Target: DUF4259 domain-containing protein, from Bacillales

Target sequence: MGAWGIKAMESDEGLDLLGVIKELLPCETVDLSELMAKLRADDFLYDETVLGLAELYLEFQENGGWDYDYEEEERSLKQVRAFTADRAALEALLQHLKDIWNDIEEGSGERDLVELWQESSSWDEWRAHVQQLMEKLDARLVQER

Starting binder sequence: SKKIERRIKKFEKRLNMRVKLLERRIEAAGGNKEKIAKLIIDFIEDDAKLIEKFIDRIMKMLQ

The two are predicted to dock like this:
Amino acid sequence: MGAWGIKAMESDEGLDLLGVIKELLPCETVDLSELMAKLRADDFLYDETVLGLAELYLEFQENGGWDYDYEEEERSLKQVRAFTADRAALEALLQHLKDIWNDIEEGSGERDLVELWQESSSWDEWRAHVQQLMEKLDARLVQER
Amino acid sequence: SKKIERRIKKFEKRLNMRVKLLERRIEAAGGNKEKIAKLIIDFIEDDAKLIEKFIDRIMKMLQ
Repeated sequence: MGAWGIKAMESDEGLDLLGVIKELLPCETVDLSELMAKLRADDFLYDETVLGLAELYLEFQENGGWDYDYEEEERSLKQVRAFTADRAALEALLQHLKDIWNDIEEGSGERDLVELWQESSSWDEWRAHVQQLMEKLDARLVQER
Repeated sequence: SKKIERRIKKFEKRLNMRVKLLERRIEAAGGNKEKIAKLIIDFIEDDAKLIEKFIDRIMKMLQ
């Protein structure tokens, strides 16, 4: 639904998620726990947006920032200098990804997101992407011990 | 039918969140009429596309 790639940030829901982050601006630090709480209060914390959060968090850690266009805006995402997360927030994010993965493996299709991608020609690519996000998040939690 | 109900409820929540975002952006525009008009136009155009895509998905489920 409204996607131009397999990543959650390559979708209309990804654009909406950026919009929520921009409401926190101006700020130099975005905190994952606070962002998740804001999304939850708006009923905007579900499978697609959880994947988007994982993508945003990992992209920031890997690249030091985001490269999403937002023309002519005073609230540029480039002002964000840190995307922080405590251990509990990362564990909650990873657990949600694991719940999605369990539905993938069981083949039950109870999650609308999983059913949507099962019917797509990009199913294998999408599965691999979800697995990669889980692996990267797990690796970060292990290193923080 | 239970699957369709879940998808309709999820889509409704998404549209409600988008209205909340629009309201906050309009408030932040501080009375700038050109910015407010653009926000509303973009919202209407984007929502029309989202609704059209959602209807297509539901129609496929009803085959």

Nothing here was measured in a laboratory: the structures are computed, and each effect was called from how favorably a structure prediction model rated the interface.

## Round 1: K10E/L21R

K10E/L21R, two changes in the binder's helix 1, was expected to reduce affinity relative to the starting design, which stayed the parent sequence. In the parent, K10 lay against the target's Y46 and formed a salt bridge with its E48, while L21 rested on the target's V20 and E23. The model found no reliable placement for the double variant, so its new contacts can't be read. A likely factor is that K10E set a negative charge facing the acidic E48, though the pair was not separated.

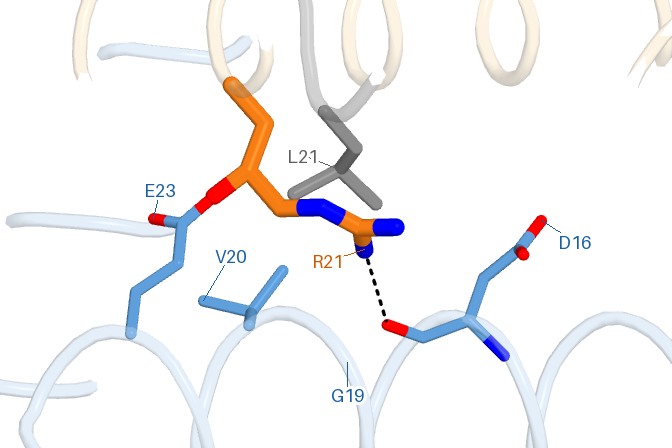
Close-up of L21R near the target's D16, G19, V20 and E23, with the old side chain in gray, the new one in orange and the target's residues in blue. These views use one predicted model apiece and draw its polar contacts as dashes; some don't hold up in repeat predictions, and the text doesn't count them.

## Round 2: R7Y/R14N/R25Y

R7Y/R14N/R25Y, all in helix 1, underperformed the parent sequence in silico and was not carried forward. R7 had formed salt bridges with the target's D112 and E115, and R14 with its E13 and D16. R25 had no steady contact with the target. The variant's pose was too uncertain to show what replaced these contacts. The three changes removed three positive charges, two of them paired with target acids, which probably contributed; how much each mattered is unknown.

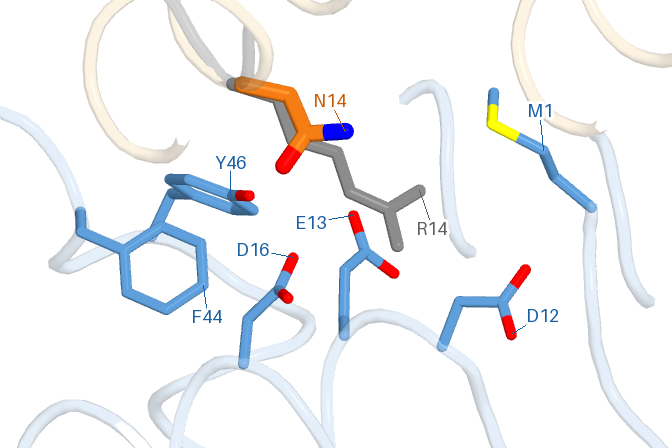
Close-up of R14N, laid onto the earlier design's pose, near the target's M1, D12, E13, D16, F44 and Y46.

## Round 3: R57S

R57S, a single change in helix 2, was computed to be neither favorable nor unfavorable, and the parent sequence stayed as it was. R57 had packed against the target's L116, and the shorter S57 made no steady contact. Elsewhere, the binder's R7 now touched L116 and its K13 touched the target's D43. These small gains may have offset the lost packing.

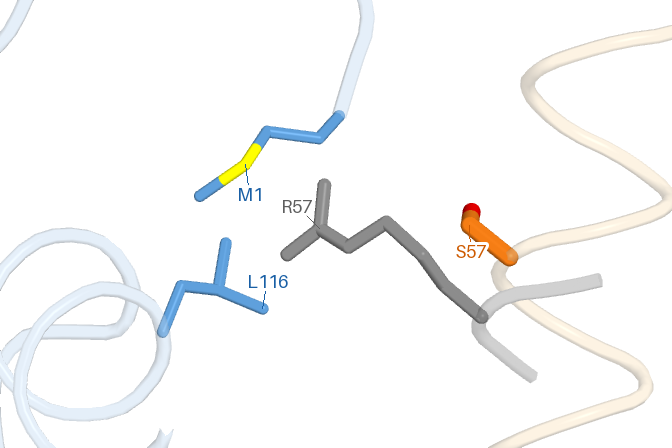
Close-up of R57S near the target's M1 and L116.

## Round 4: M17T/L21E

M17T/L21E, again in helix 1, was expected to be a weaker binder than the parent sequence, so neither change was kept. M17 had sat on the target's D16 and F44, and L21 on its V20 and E23. No trustworthy pose emerged for the variant. Both changes replaced a hydrophobic side chain with a more polar one, which plausibly suits a surface containing F44 and V20 less well. The round can't say which change did more harm.

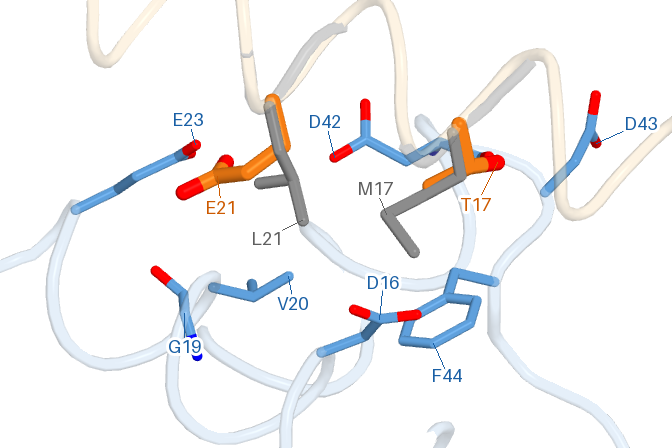
Close-up of M17T and L21E, laid onto the earlier design's pose, near the target's D16, G19, V20, E23, D42, D43 and F44.

## Round 5: K13R/R57Q

K13R in helix 1 with R57Q in helix 2 was expected to enhance affinity, and the pair became the new parent sequence. K13 had made only slight contact with the target's D43; R13 packed against that residue and formed a salt bridge with it. Q57 kept R57's packing on the target's L116. The new charge pairing at D43 is the clearest difference in the contacts, but the two changes came together and the credit can't be divided.

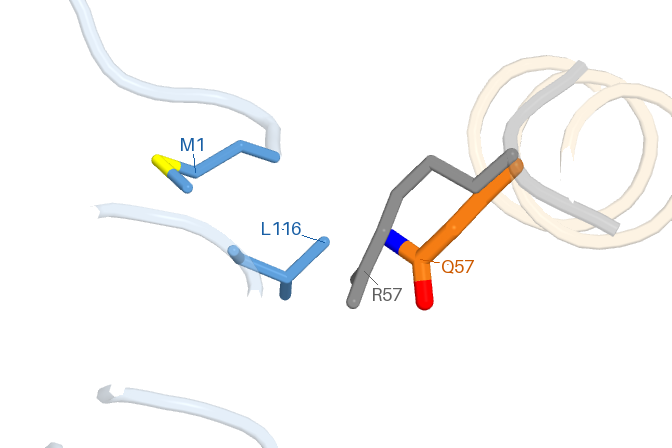
Close-up of R57Q near the target's M1 and L116.

## Round 6: R18Y

R18Y, a lone change in the middle of helix 1, was computed to be strongly unfavorable, and the parent sequence was retained. R18 had packed on the target's D16 and formed a salt bridge with it. The model could not place the tyrosine variant with confidence. Tyrosine is normally uncharged and can't replace that salt bridge, which probably explains at least part of the large predicted loss.

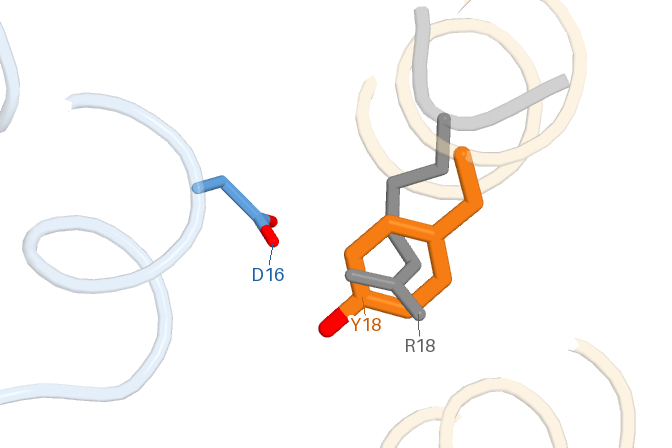
Close-up of R18Y, laid onto the earlier design's pose, near the target's D16.

## Round 7: K3V/R7I/K20Y

K3V/R7I/K20Y, three changes along helix 1, was expected to be a much weaker binder than the parent sequence, which remained in place. K3 had paired with the target's E115. R7 had bridged to D112 and E115 while packing on L116. K20 had only grazed A41 and D42. The variant gave no dependable pose. All three positive charges were lost, two of them from salt bridges with target acids, and that is the likeliest common cause, though no single change was isolated.

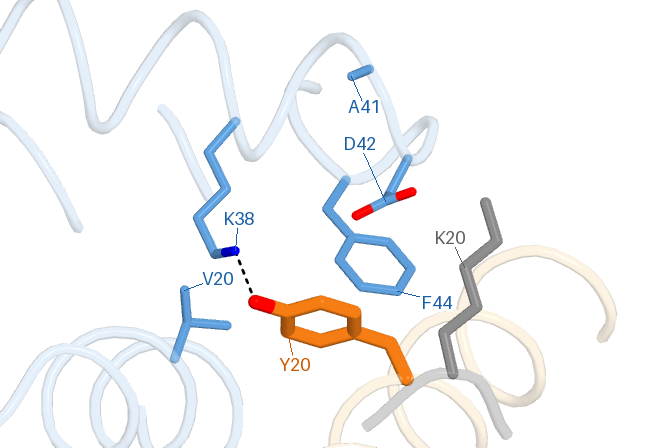
Close-up of K20Y near the target's V20, K38, A41, D42 and F44.

## Round 8: L21M

L21M, made alone in helix 1, outperformed the parent sequence in silico and replaced it. L21 had packed on the target's V20; M21 reached both V20 and G19. The binder's neighboring R25 also gained a side-chain hydrogen bond to the backbone of G19. Methionine stays hydrophobic but is more flexible than leucine, which may have helped it fit this small patch.

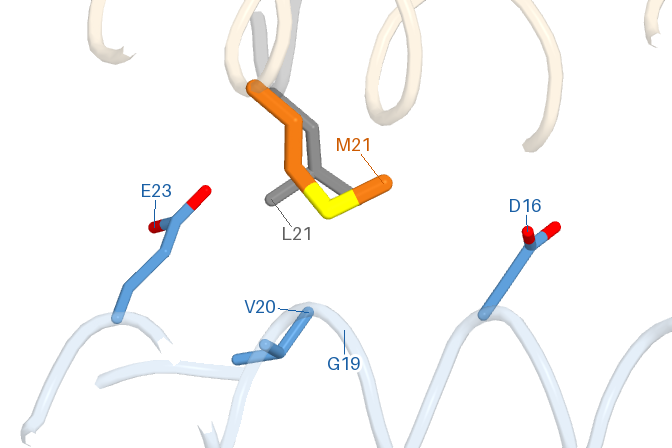
Close-up of L21M near the target's D16, G19, V20 and E23.

## Round 9: R14H/A28E/L50I

R14H and A28E in helix 1, with L50I in helix 2, outperformed the parent sequence in silico by a large margin, and all three were carried forward. R14 had packed on the target's D12 and E13 and formed a salt bridge with D16. H14 kept the packing, added contact with F44 and hydrogen-bonded to D16. A28 had touched nothing steadily, whereas E28 formed a salt bridge with the target's R75. I50 stayed against D12, as L50 had.

Other contacts shifted too: the binder's R6 traded its salt bridge with D112 for a hydrogen bond to the backbone of G109. Histidine's aromatic ring beside F44 and the opposite charges of E28 and R75 both look helpful, but this round doesn't rank the three changes.

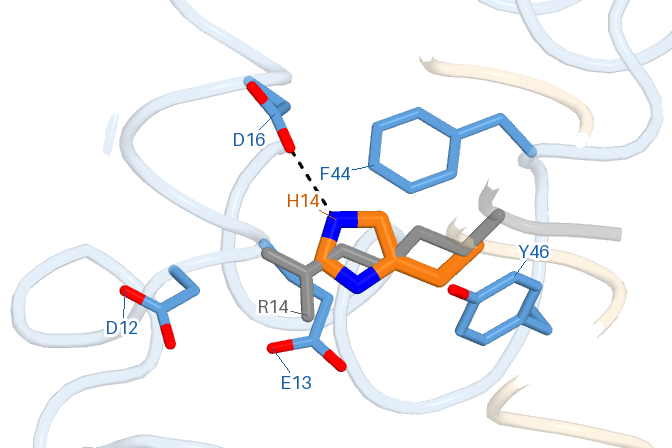
Close-up of R14H near the target's D12, E13, D16, F44 and Y46.

## Round 10: K49R

K49R in helix 2 was computed to have about the same interface quality as the parent sequence, which was left unchanged. K49 had no steady contact with the target, while R49 formed a salt bridge with D12. At the same time, the binder's K3 lost its salt bridge with E119. One charge pair gained and another lost would fit the flat result.

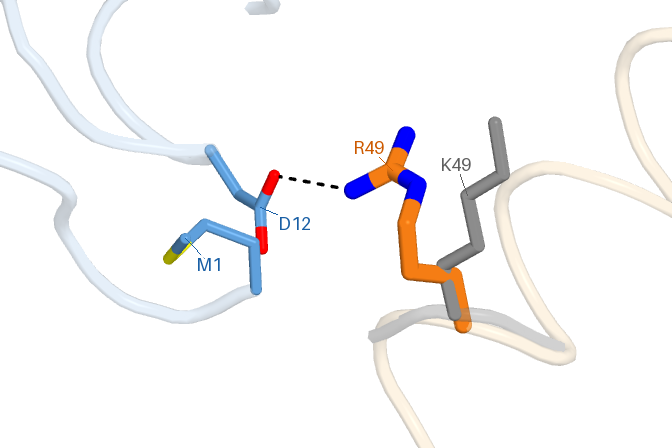
Close-up of K49R near the target's M1 and D12.

## Round 11: K38R

K38R, also in helix 2, was expected to leave affinity essentially unaltered, and the parent sequence stood. Neither K38 nor R38 made steady contact with the target. The binder's K3 again lost its salt bridge with E119, without a clear predicted penalty. The change kept the positive charge at a site away from the contacts, so a neutral outcome is unsurprising.

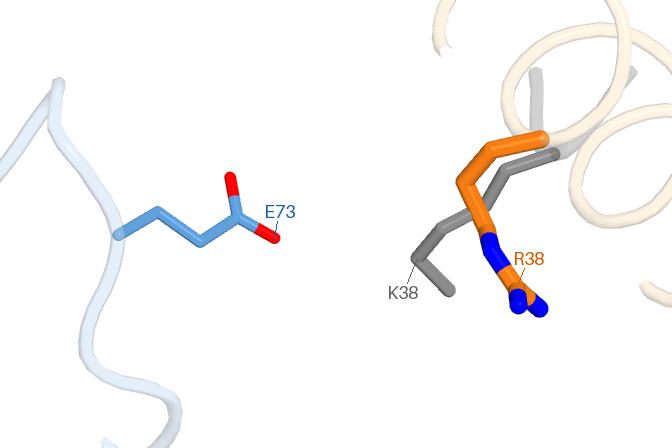
Close-up of K38R near the target's E73.

## Round 12: E27A

E27A in helix 1 neither outperformed nor underperformed the parent sequence in silico by a meaningful amount, and it was not adopted. E27 had no steady contact with the target, and neither did A27. With nothing at the interface to lose, the removal of this side chain probably mattered little there.

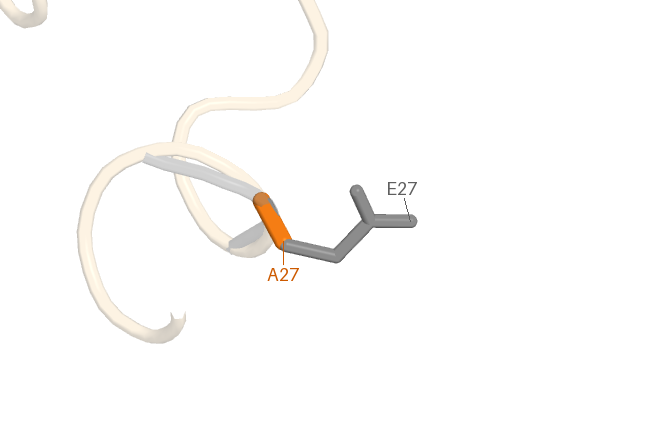
Close-up of E27A, with no target residue close enough to be drawn.

## Round 13: F11H

F11H, a single change in helix 1, was computed to be unfavorable, and the parent sequence was kept. Neither F11 nor H11 touched the target steadily, so the effect was indirect. The binder's R7 lost its packing and salt bridge with D112, and K10 lost its packing on Y46. Swapping a large hydrophobic ring for a more polar one may have disturbed the binder itself, but the contacts don't show how.

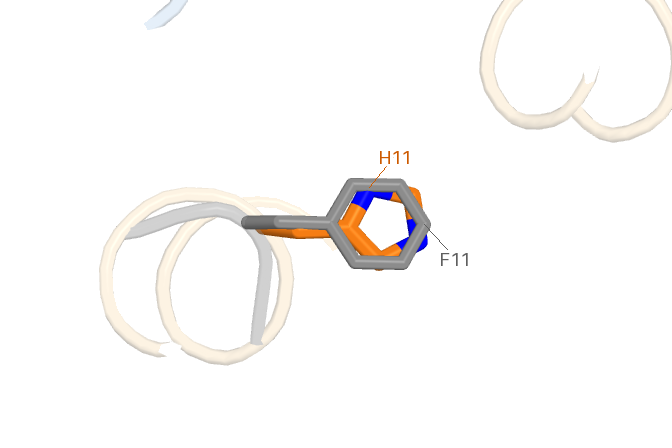
Close-up of F11H, with the old binder laid onto the new pose and no target residue close enough to be drawn.

## Round 14: H14F/E28Q

H14F/E28Q, both in helix 1, was expected to reduce affinity sharply, and the parent sequence held. H14 had packed on the target's D12, E13 and F44 and hydrogen-bonded to D16. F14 instead packed on L113, L116 and W117. E28 had paired with R75, whereas Q28 lay against W4. The binder as a whole had settled into a different pose. Phenylalanine can't make histidine's polar contact with D16, which may have favored the shift, but E28Q changed at the same time.

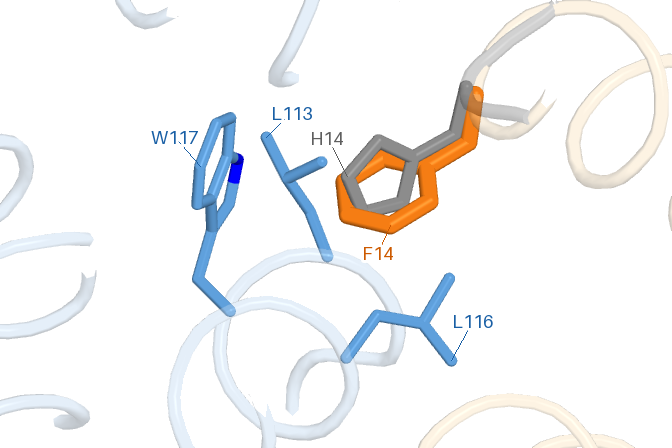
Close-up of H14F, with the old binder laid onto the new pose, near the target's L113, L116 and W117.

## Round 15: D42K/K49R

D42K/K49R, two changes in helix 2, was computed to be about as favorable as the parent sequence, which did not change. The binder's D42 had no steady contact, and K42 came only marginally near the target's E71. Position 49 made no steady contact before or after. Even a reversed charge at position 42 seemed to matter little, probably because it sits outside the main contacts.

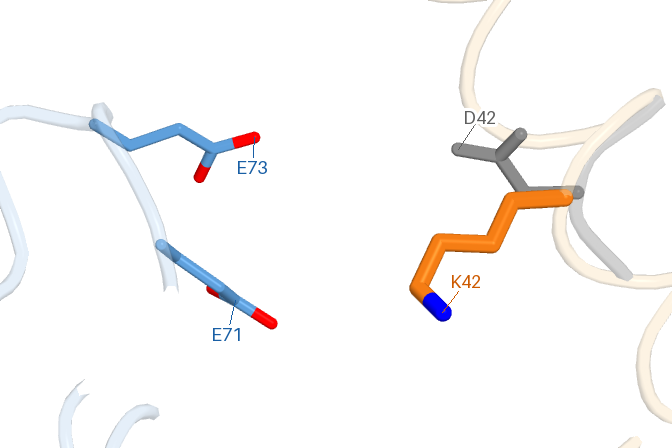
Close-up of D42K near the target's E71 and E73.

## Round 16: H14R/M17I/M21L

H14R/M17I/M21L in helix 1 underperformed the parent sequence in silico by a wide margin, so none was carried forward. R14 formed salt bridges with the target's D12 and D16 but lost H14's contact with F44. I17 kept F44 and added V20 and D42, while giving up D16. L21 touched D16, G19, V20 and E23.

Against these gains, the binder's R25 lost its contacts with G19 and E23, and I50 lost its packing on D12. The contacts don't fully explain so large a predicted drop, and the three changes can't be separated.

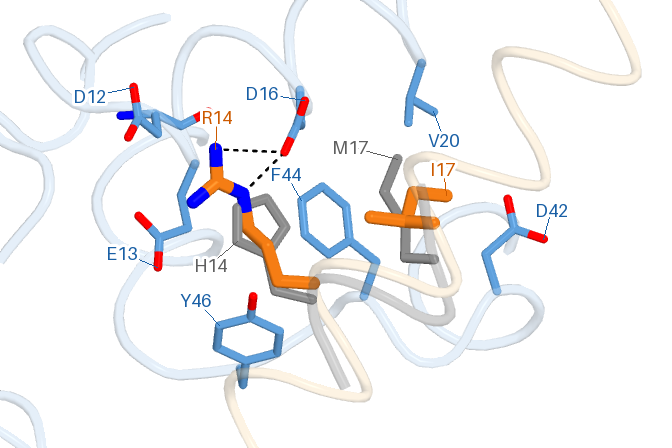
Close-up of H14R and M17I near the target's D12, E13, D16, V20, D42, F44 and Y46.

## Round 17: D42E/Q57M

D42E/Q57M, both in helix 2, was expected to be neither a stronger nor a weaker binder than the parent sequence, which stayed in place. The binder's position 42 remained without steady contact. Q57 had packed on the target's M1 and hydrogen-bonded to its backbone; M57 packed on L116 instead. Salt bridges also rearranged, with K3 losing E119 and R6 moving from E115 to D112. A hydrophobic contact may have compensated for the polar one.

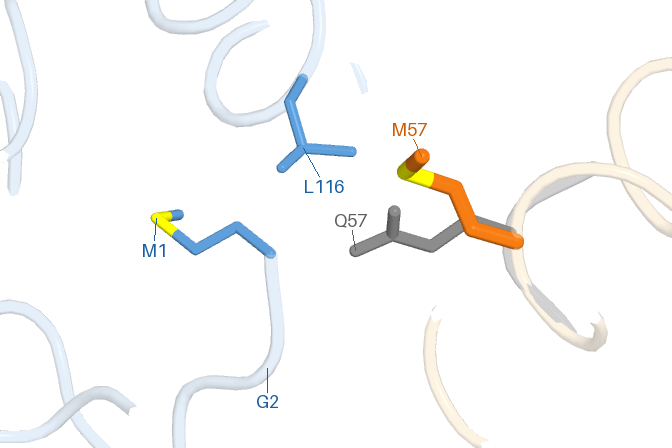
Close-up of Q57M near the target's M1, G2 and L116.

## Round 18: K10E/E28D/Q57N

K10E and E28D in helix 1, with Q57N in helix 2, was computed to be far less favorable than the parent sequence, which was kept. K10 had packed on the target's Y46, E48 and D112 and bridged to both acids. E10 lost those contacts and left like charges close together at D112. The shorter D28 no longer held R75, and N57 only grazed M1. Charge repulsion at position 10 is a plausible contributor, but the round doesn't isolate it.

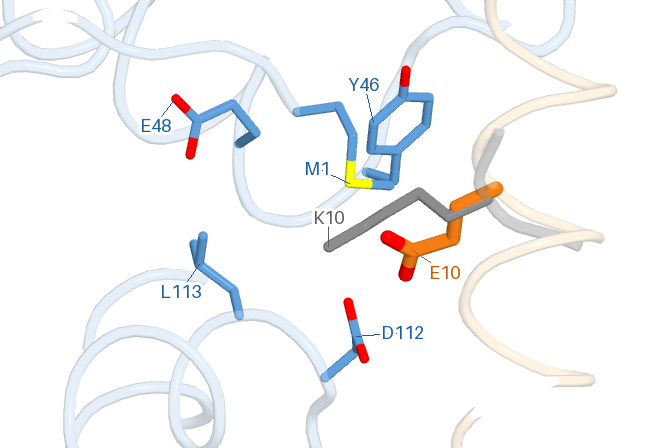
Close-up of K10E near the target's M1, Y46, E48, D112 and L113.

## The best design

The parent sequence left standing after Round 18 was the best overall, computed to be far more favorable than the starting design. It carried K13R, R14H, L21M, A28E, L50I and R57Q.

Final binder sequence: SKKIERRIKKFERHLNMRVKMLERRIEEAGGNKEKIAKLIIDFIEDDAKIIEKFIDQIMKMLQ

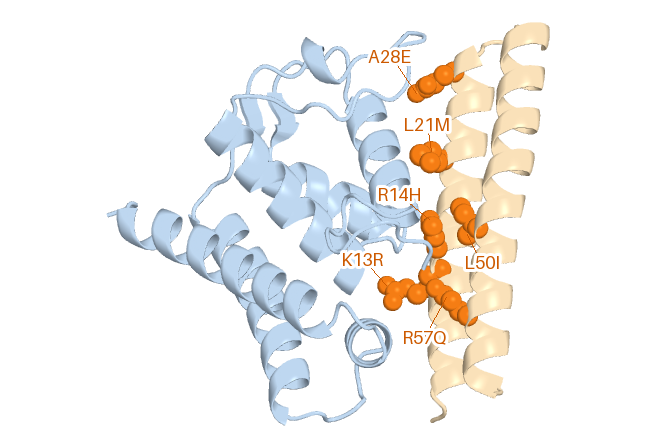
The whole final complex, with the target in pale blue, the binder in pale orange, and the side chains that differ from the start as orange spheres.

## What this target wants from a binder

The predictions favor a helix 1 rich in positive charge, facing the target's many acids. In the final model, K3, R6, R7, K10, R13, R18 and R24 all formed salt bridges with acidic target residues, and K53 did so from helix 2. The evidence is cleanest at R18, where tyrosine alone brought a large predicted loss. At K10, glutamate appeared in two losing combinations, so a negative charge there is best avoided, with some doubt. R7 also fared poorly when replaced, but always in company.

Positions 17 and 21 appear to want flexible hydrophobic side chains. Methionine at 21 was favored over leucine in a direct comparison, while charged replacements there lost only alongside other changes. Position 14 did best as histidine, which combined polar contact with D16 and packing on F44; phenylalanine and arginine later lost there, each in a combination. Glutamate at 28 suits the target's R75, though its separate value was never tested.

Position 57 was more tolerant: serine alone was neutral, and methionine was neutral alongside another change. Positions 27, 38, 42 and 49 offered little predicted benefit. F11 deserves protection even though it doesn't touch the target, since histidine alone was unfavorable there. Whether the final design really binds remains unknown.